# Antibody substitutions against an SprT-like domain-containing protein

The target is an SprT-like domain-containing protein from Alphaproteobacteria.

Target sequence: MTLSNLILILLIWISNNTDYQISKFDYSVNISEKKIIEEKACNGKCPIVAYFDPNVGILITKGDLEDPCHQSILLHEMIHALQFSSNKNTENAFKEMEAYSLQNLYLNQISEKKDLLKNWNLKSCRSKQYNALF

Starting antibody Fv, numbered sequentially along each chain: VH: EVQLVQSGAEVKKPGASVKVSCKASGYTFTNWNIHWVRQAPGQGLEWIGYISVHSGSATYRRKFQGRVTMTADTSTSTVYMELSSLRSEDTAVYYCARGIVFSQAFFYWGQGTLVTVSS VL: DVQVTQSPSSLSASVGDRVTITCRSSQSDPSLLALNFLSWYLHKPGKAPQLLIYEAKTRYSGVPDRFSGSGSGTDFTLTISSLQPEDFATYYCQQPEKKPWTFGQGTKVEIK

Folding the sequences together gives this model.
């Protein structure tokens, strides 16, 4: 799976599960080193693996594009991008709650689709990868 | 394994309301949205809207806004679609449908419920 | 609303014929034109619609190889390479890029 294909699939998922207008997603998604992401997002003061900035787009660490955890991290930042482009006038805490709720729904759906002995959820994904700050 | 079983046919008069049920089984009910699609006699398929079972919120096609209400009962794994102020052109077979995680295509369909509106 | 127009609205064919149905979307948003997530359904009276093709080209599980989807952007095609007796039905395309989700008006495939 390519990054471009993953972005398209996640946009369709957002269209299925939210009322965001996915045509308003007009941002780059770039793979970057974790240290660069940490410096840009929190001056190196926090461990993060992705973030969205309206002037930069989304930066995300290299990862397995078939890994639902990695996919859900990209989804989380794409929700922030759509919150921004939709001029959502709410507190950052509520925006983050929405992004986590949708991220969790995505992981629940993926866990069920794969008929897995393995259960994908936010807690197991956090033990592998740090969730993004916005 | 995924099944959507709908309630039986209804005959209604103009101005009445109808409430069609769609009972889901074979999957985690709260993880998936349920869509409603209808087909009037001699007409094509028409999307009505959907309900997010996870959030309980629904989105309706503009022409049905104000006349349609979709609800979900998690205790019975059942979605309801209520259409009010019925007109003769609302005579149709009504289907509930579900997709999958990465497609907006409808992979699973109920058997259909005929609603007849006659004076 | 995005309009989806099918052509032809009906056709007559014999068993073994090659059948082609086209679907055109009125989608004008450049970012949505890249999605190519159009679906095709088969519908027979008294039965629920049956998914044939999703994501423009992907056959649903159990759909025979004689069914194929092609196209991109605004123009999509369903092809039945060798029509079988069970294929006489009405066919619908569906666009999923922008709410409301819309179906084509249908193409009725009848026995000649």
């Amino acid at each position: 799976m390519t990054l471009s294909n993953l972005i398209l699939i996640l946009l369709i998922w957002i269209s299925n599960n939210t009322d965001y207008q996915i045509s308003k997603f007009d941002y780059s998604v770039n793979i970057s080193e974790k240290k660069i992401i940490e410096e840009k997002a929190c001056n190196g003061k926090c461990p993060i693996v992705a973030y969205f900035d309206p002037n930069v787009g989304i930066l995300i660490t290299k990862g397995d594009l078939e890994d639902p955890c990695h996919q859900s991290i990209l989804l989380h930042e794409m929700i922030h991008a759509l919150q921004f482009s939709s001029n959502k006038n709410t507190e950052n805490a509520f925006k983050e709650m929405e992004a986590y709720s949708l991220q969790n729904l995505y992981l629940n759906q993926i866990s069920e689709k794969k008929d897995l002995l393995k259960n994908w959820n936010l807690k197991s994904c956090r033990s592998k990868q740090y969730n993004a700050l916005f | 394994e995924v099944q959507l079983v709908q309630s039986g046919a209804e005959v209604k008069k103009p101005g009445a309301s109808v409430k069609v049920s769609c009972k889901a089984s074979g999957y985690t009910f709260t993880n998936w949205n349920i869509h409603w699609v209808r087909q009037a006699p001699g007409q094509g398929l028409e999307w009505i809207g959907y309900i997010s079972v996870h959030s309980g919120s629904a989105t309706y096609r503009r022409k049905f806004q104000g006349r349609v209400t979709m609800t979900a009962d998690t205790s019975t794994s059942t979605v309801y679609m209520e259409l009010s102020s019925l007109r003769s052109e609302d005579t149709a077979v009504y289907y509930c449908a579900r997709g999958i995680v990465f497609s907006q295509a409808f992979f699973y369909w109920g058997q259909g419920t005929l609603v007849t509106v006659s004076s | 609303d995005v309009q989806v127009t099918q052509s032809p609205s009906s056709l007559s064919a014999s068993v073994g014929d090659r059948v082609t149905i086209t679907c055109r979307s009125s989608q004008s948003d450049p970012s949505l034109l890249a999605l190519n997530f159009l679906s095709w359904y088969l519908h027979k009276p008294g039965k629920a619609p049956q998914l044939l093709i999703y994501e423009a080209k992907t056959r649903y599980s159990g759909v025979p190889d004689r069914f194929s989807g092609s196209g991109s952007g605004t123009d999509f095609t369903l092809t039945i390479s060798s029509l079988q007796p069970e294929d006489f039905a009405t066919y619908y395309c569906q666009q999923p890029e922008k709410k409301p989700w819309t179906f084509g008006q249908g193409t009725k495939v009848e026995i000649k």

All structures are computer models, and the effects on binding are predicted from them rather than measured.

## CDR-H2, CDR-L3 and CDR-H1

Q: In the starting design, our first reference, neither heavy-chain Ser52 nor light-chain Pro96 keeps contact with the target. Does a variant with heavy-chain S52I and light-chain P96Y lose predicted affinity?

A: No, it is predicted to gain affinity and becomes the reference. Ile52 rests against target Asn17 and Thr18, while Tyr96 finds no lasting partner. Heavy-chain Asn33 gains a hydrogen bond to target Asn17, and heavy-chain Tyr50 trades its bond to target Asp19 for packing and a backbone hydrogen bond at Asn16. Heavy-chain Thr59 also releases Asp19, and heavy-chain Phe102 leaves target Ile110. The larger isoleucine may fill space that serine leaves open, but neither substitution can be credited alone.

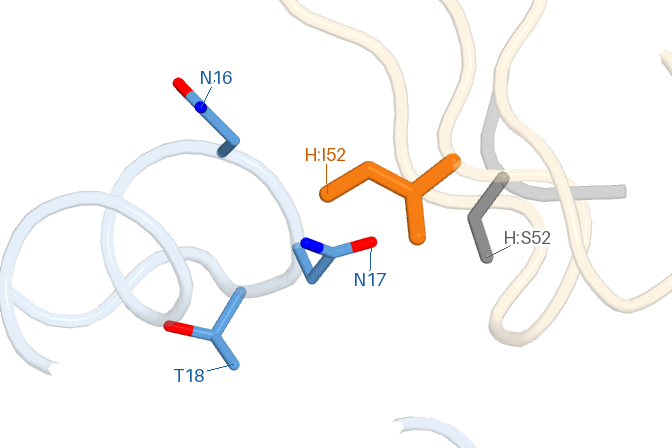
Heavy-chain S52I, with the old side chain in gray, the new one in orange, and target Asn16, Asn17 and Thr18 in blue. Only one of the repeated predictions is pictured each time, with dashes for its possible hydrogen bonds; the text goes by what most predictions agree on, which may be fewer bonds.

Q: Light-chain Lys98, in CDR-L3, has no consistent contact with the target. What is your verdict on K98L: tighter, looser, or the same predicted binding?

A: About the same in the model, so the reference stays. Leucine does not engage the target either, which probably explains the tie, despite some added packing elsewhere.

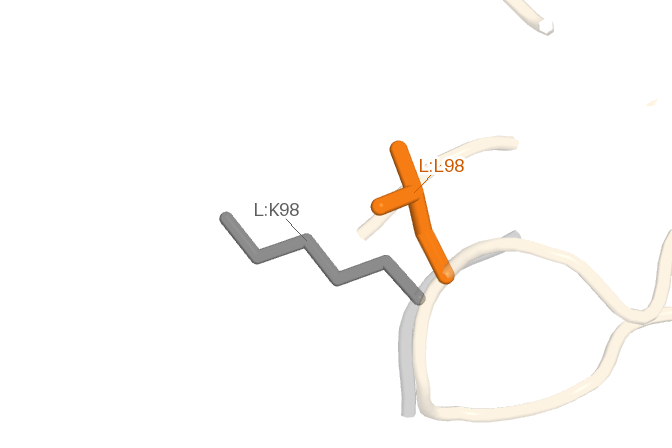
Light-chain K98L, with no target residue close enough to draw.

Q: Heavy-chain Asn31, in CDR-H1, lies against target Leu105 and hydrogen-bonds to Glu112, while its backbone bonds to Gln109. Is predicted binding impaired by N31L?

A: Yes, it is predicted to be impaired, and we keep asparagine. Leucine retains the backbone bond and leans on target Asn108 and Glu112, but gives up Leu105 and the hydrogen bond to Glu112. A hydrocarbon side chain is probably a poor replacement for an amide beside that carboxylate.

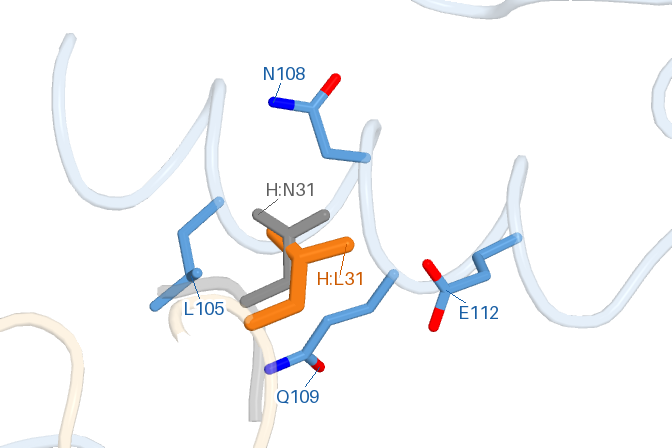
Heavy-chain N31L beside target Leu105, Asn108, Gln109 and Glu112.

Q: Next door, heavy-chain Thr30 only grazes target Leu105. Quick question: is T30V expected to make the antibody bind better?

A: No, predicted binding stays about the same, and the reference stands. The similarly shaped valine grazes Leu105 too, suggesting that the threonine hydroxyl contributes little here.

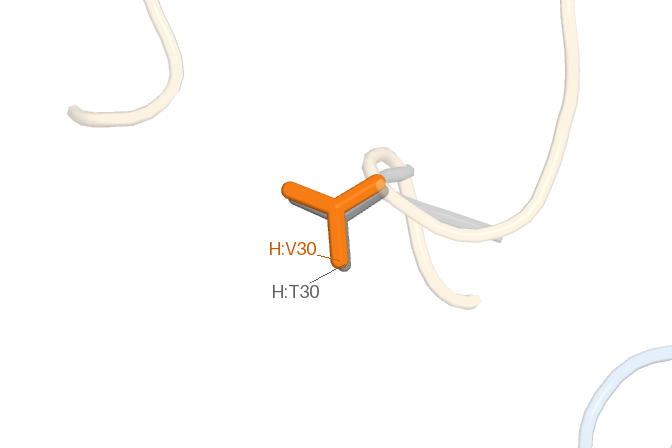
Heavy-chain T30V, with no target residue in drawing range.

## CDR-H3, CDR-L2 and CDR-H2

Q: Heavy-chain Ile100 sits in CDR-H3 without a stable target contact. For predicted binding, is I100R an upgrade or a downgrade?

A: A predicted upgrade, and this design becomes the reference. Arginine has no regular partner on the target either. Heavy-chain Phe102 regains target Ile110, while light-chain Leu35 loses target Ile12. The effect may come through loop shape or charge, but the contacts do not explain it.

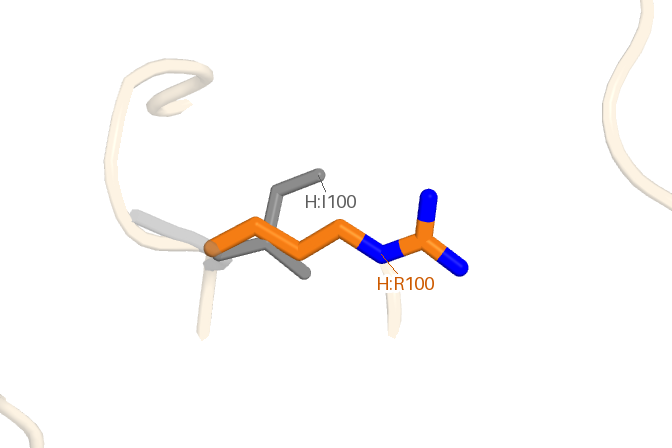
Heavy-chain I100R, with no target residue near enough to show.

Q: Light-chain Lys57, in CDR-L2, makes no sustained contact with the target. Following K57S, how does predicted binding compare with the reference?

A: The design is predicted to bind comparably, so lysine stays. Serine adds no contact and nothing else shifts, as we might expect for a position outside the interface.

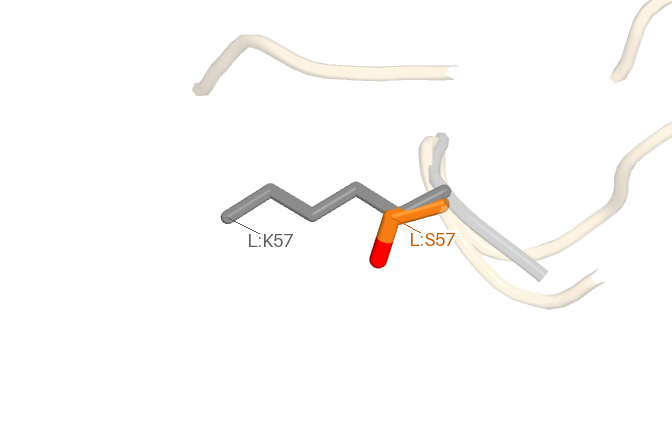
Light-chain K57S, with no target residue close enough to appear.

Q: Back in CDR-H3, heavy-chain Gln104 rests against target Asn16. Does the Q104L variant lose predicted affinity?

A: Yes, affinity is lost in the model, and glutamine is retained. Leucine still rests on Asn16, so that contact alone does not explain the result. Gln104 hydrogen-bonds to target Ser15 and Asn16 in the starting design, which suggests that this polar patch prefers an amide.

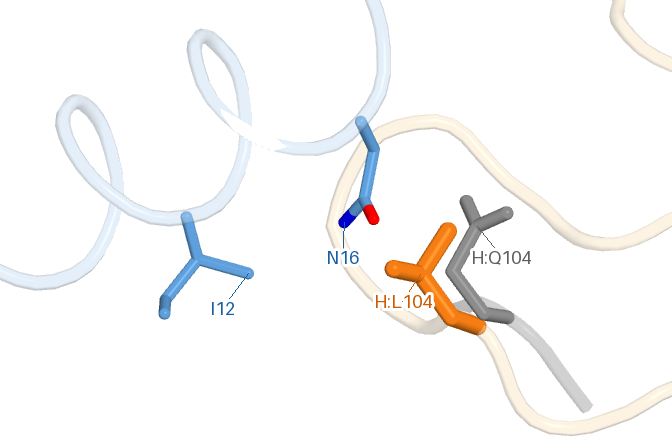
Heavy-chain Q104L near target Ile12 and Asn16.

Q: Heavy-chain Phe102 nestles among target Ile9, Tyr106 and Ile110, all on helices. What is your verdict on F102Y: tighter, looser, or the same predicted binding?

A: Far looser, by the prediction, so we keep phenylalanine. Tyrosine touches the same residues and even adds a hydrogen bond to target Gln71. Burying its hydroxyl in a largely hydrophobic pocket may cost more, through crowding or lost contact with water, than the new bond repays.

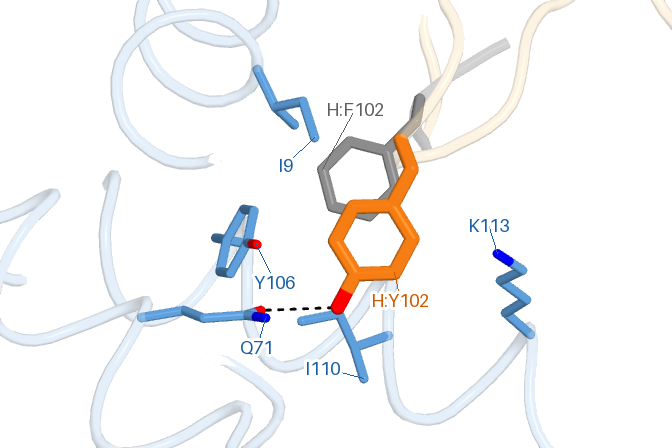
Heavy-chain F102Y among target Ile9, Gln71, Tyr106, Ile110 and Lys113.

Q: Heavy-chain His54, in CDR-H2, hydrogen-bonds to target Ser101 and touches Leu105. Heavy-chain Val101, in CDR-H3, lies against target Gln109 and Ile110. Is predicted binding impaired by H54F together with V101I?

A: No, it is predicted to be roughly preserved, and neither substitution is carried forward. Phe54 packs against target Ser101 and Leu105 without the hydrogen bond. Ile101 extends its reach to target Trp13, Tyr106 and Lys113, and heavy-chain Phe102 also meets Trp13. Extra packing may offset the lost bond, or both substitutions may simply be neutral.

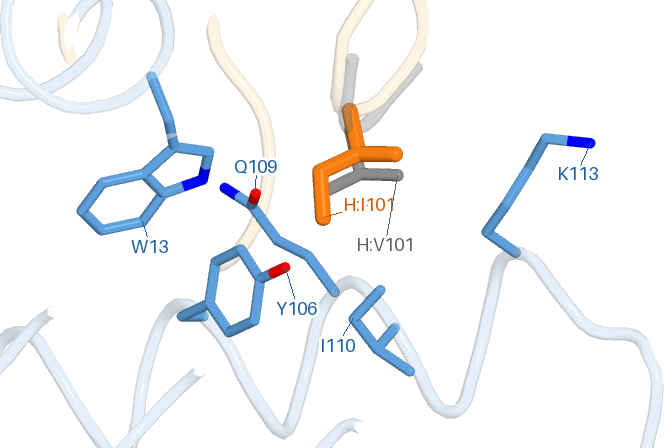
Heavy-chain V101I with target Trp13, Tyr106, Gln109, Ile110 and Lys113.

## CDR-H1 and the loops around target Asn16

Q: Heavy-chain Thr30 still just brushes target Leu105. Quickly, now that heavy-chain Arg100 is in place, is T30V expected to improve binding?

A: No, predicted binding again stays about the same, and threonine remains. Valine brushes Leu105 as before, and heavy-chain His54 adds packing against target Ser101. Position 30 seems too peripheral for so modest a substitution to matter.

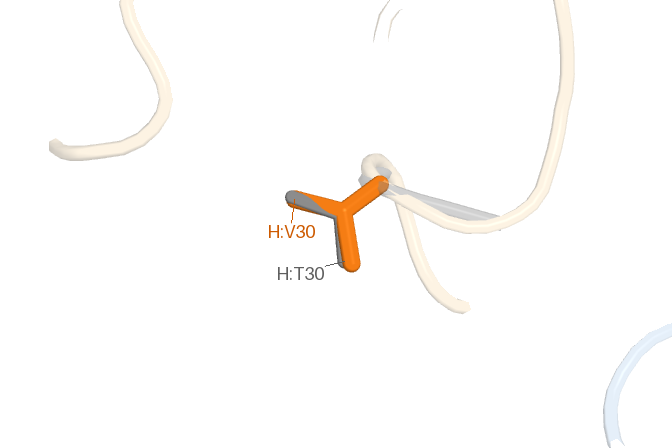
Heavy-chain T30V, with no target residue near enough to draw.

Q: Heavy-chain Tyr27, in CDR-H1, scarcely reaches target Glu112. Heavy-chain Tyr50, in CDR-H2, presses against target Asn16 and hydrogen-bonds to its backbone. For predicted binding, is Y27K with Y50S an upgrade or a downgrade?

A: A large predicted downgrade, so both tyrosines stay. Lys27 remains at the fringe of Glu112, while Ser50 has no hold on the target. Hydrogen bonds also disappear between heavy-chain Asn33 and target Asn17, and between light-chain Lys99 and the backbone of target Ser15. Removing the Tyr50 ring plausibly loosens this network, although the design does not separate the two substitutions.

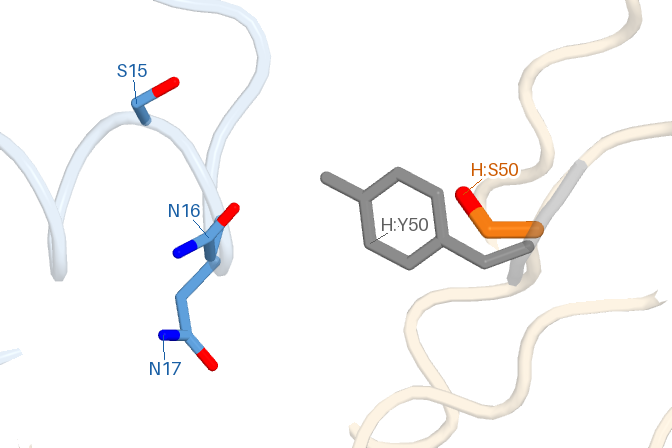
Heavy-chain Y50S beside target Ser15, Asn16 and Asn17.

Q: Light-chain Pro100, next to Lys99 in CDR-L3, has no persistent target contact. Following P100S, how does predicted binding compare with the reference?

A: The design is predicted to bind better and becomes the reference. Serine does not engage the target itself. However, light-chain Tyr96 now meets target Ile12, light-chain Ser31 meets target Leu8, and heavy-chain Asn31 hydrogen-bonds to target Asn108. Heavy-chain Gln104 loses its packing against target Asn16. Proline restricts the backbone, so replacing it may let the loop settle differently.

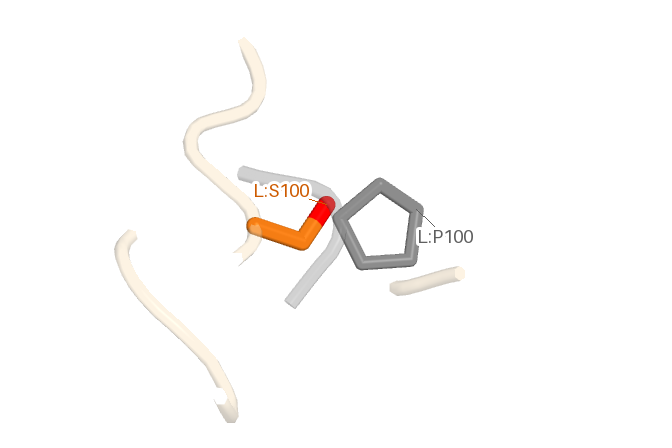
Light-chain P100S, with no target residue within drawing range.

Q: Heavy-chain Tyr27 still makes only glancing contact with target Glu112. Does the Y27F variant lose predicted affinity?

A: No, computed affinity is about preserved, and the reference is unchanged. Phenylalanine makes the same glancing contact, so the hydroxyl appears dispensable.

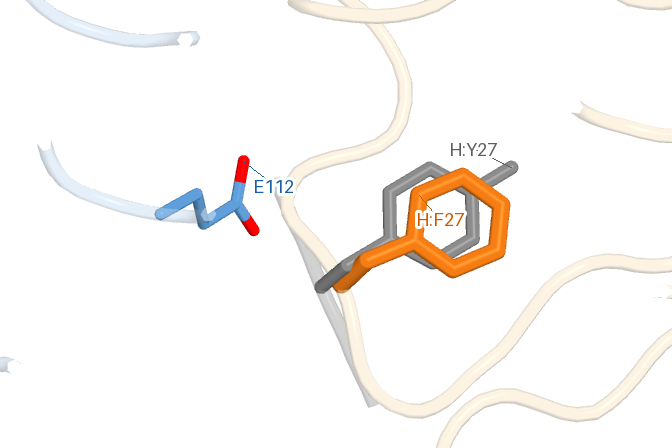
Heavy-chain Y27F near target Glu112.

Q: Take that same heavy-chain Tyr27, at the edge of target Glu112. What is your verdict on Y27Q: tighter, looser, or the same predicted binding?

A: Much the same in the model, so tyrosine stays. Glutamine also only skims Glu112, suggesting that the ring matters little. This points toward Y50S as the costly half of the earlier pair, though lysine at position 27 is never tested alone.

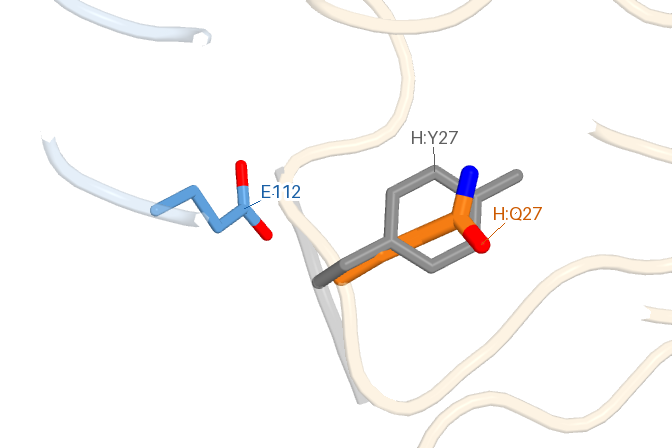
Heavy-chain Y27Q near target Glu112.

## The interface as a whole

The best design overall carries heavy-chain S52I and I100R with light-chain P96Y and P100S. It is predicted to bind far better than the start, and its interface is modelled with confidence.

Final sequence: VH: EVQLVQSGAEVKKPGASVKVSCKASGYTFTNWNIHWVRQAPGQGLEWIGYIIVHSGSATYRRKFQGRVTMTADTSTSTVYMELSSLRSEDTAVYYCARGRVFSQAFFYWGQGTLVTVSS VL: DVQVTQSPSSLSASVGDRVTITCRSSQSDPSLLALNFLSWYLHKPGKAPQLLIYEAKTRYSGVPDRFSGSGSGTDFTLTISSLQPEDFATYYCQQYEKKSWTFGQGTKVEIK

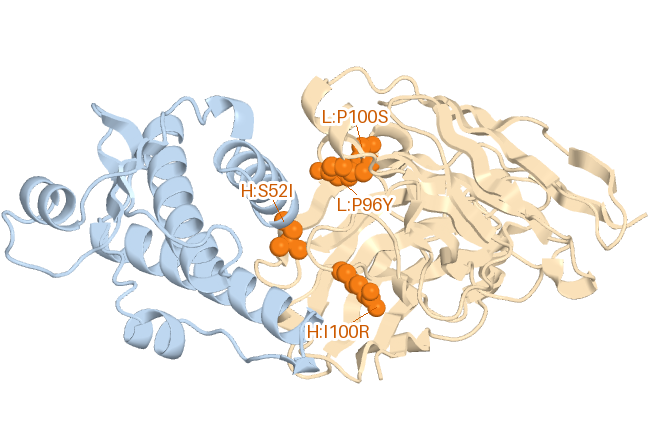
The whole final complex, with the target in pale blue, the binder in pale orange, and side chains that differ from the start as orange spheres.

Against the target's helices, the predictions favor a nonpolar ring at heavy-chain 102, set among target Ile9, Tyr106 and Ile110, with an aliphatic neighbor at heavy-chain 101. The polar face formed by target Asn108, Gln109 and Glu112 suits hydrogen-bonding partners, supplied by heavy-chain Thr28, Asn31 and Trp32.

Around target Ser15 to Asp19, the predictions favor hydrogen bonds supported by bulky side chains. Heavy-chain Asn33, Tyr50 and Gln104 and light-chain Tyr96 all bond to target Asn16 in the final model. Heavy-chain Ile52 covers target Asn17 and Thr18, and light-chain Lys99 forms a salt bridge with target Asp19. Behind the contacts, arginine is favored over isoleucine at heavy-chain 100, and serine over proline at light-chain 100.

The predictions argue against tyrosine at heavy-chain 102, leucine in place of the amides at heavy-chain 31 and 104, and probably a small residue at heavy-chain 50. They show little to gain from the single substitutions tried at heavy-chain 27 and 30 or light-chain 57 and 98.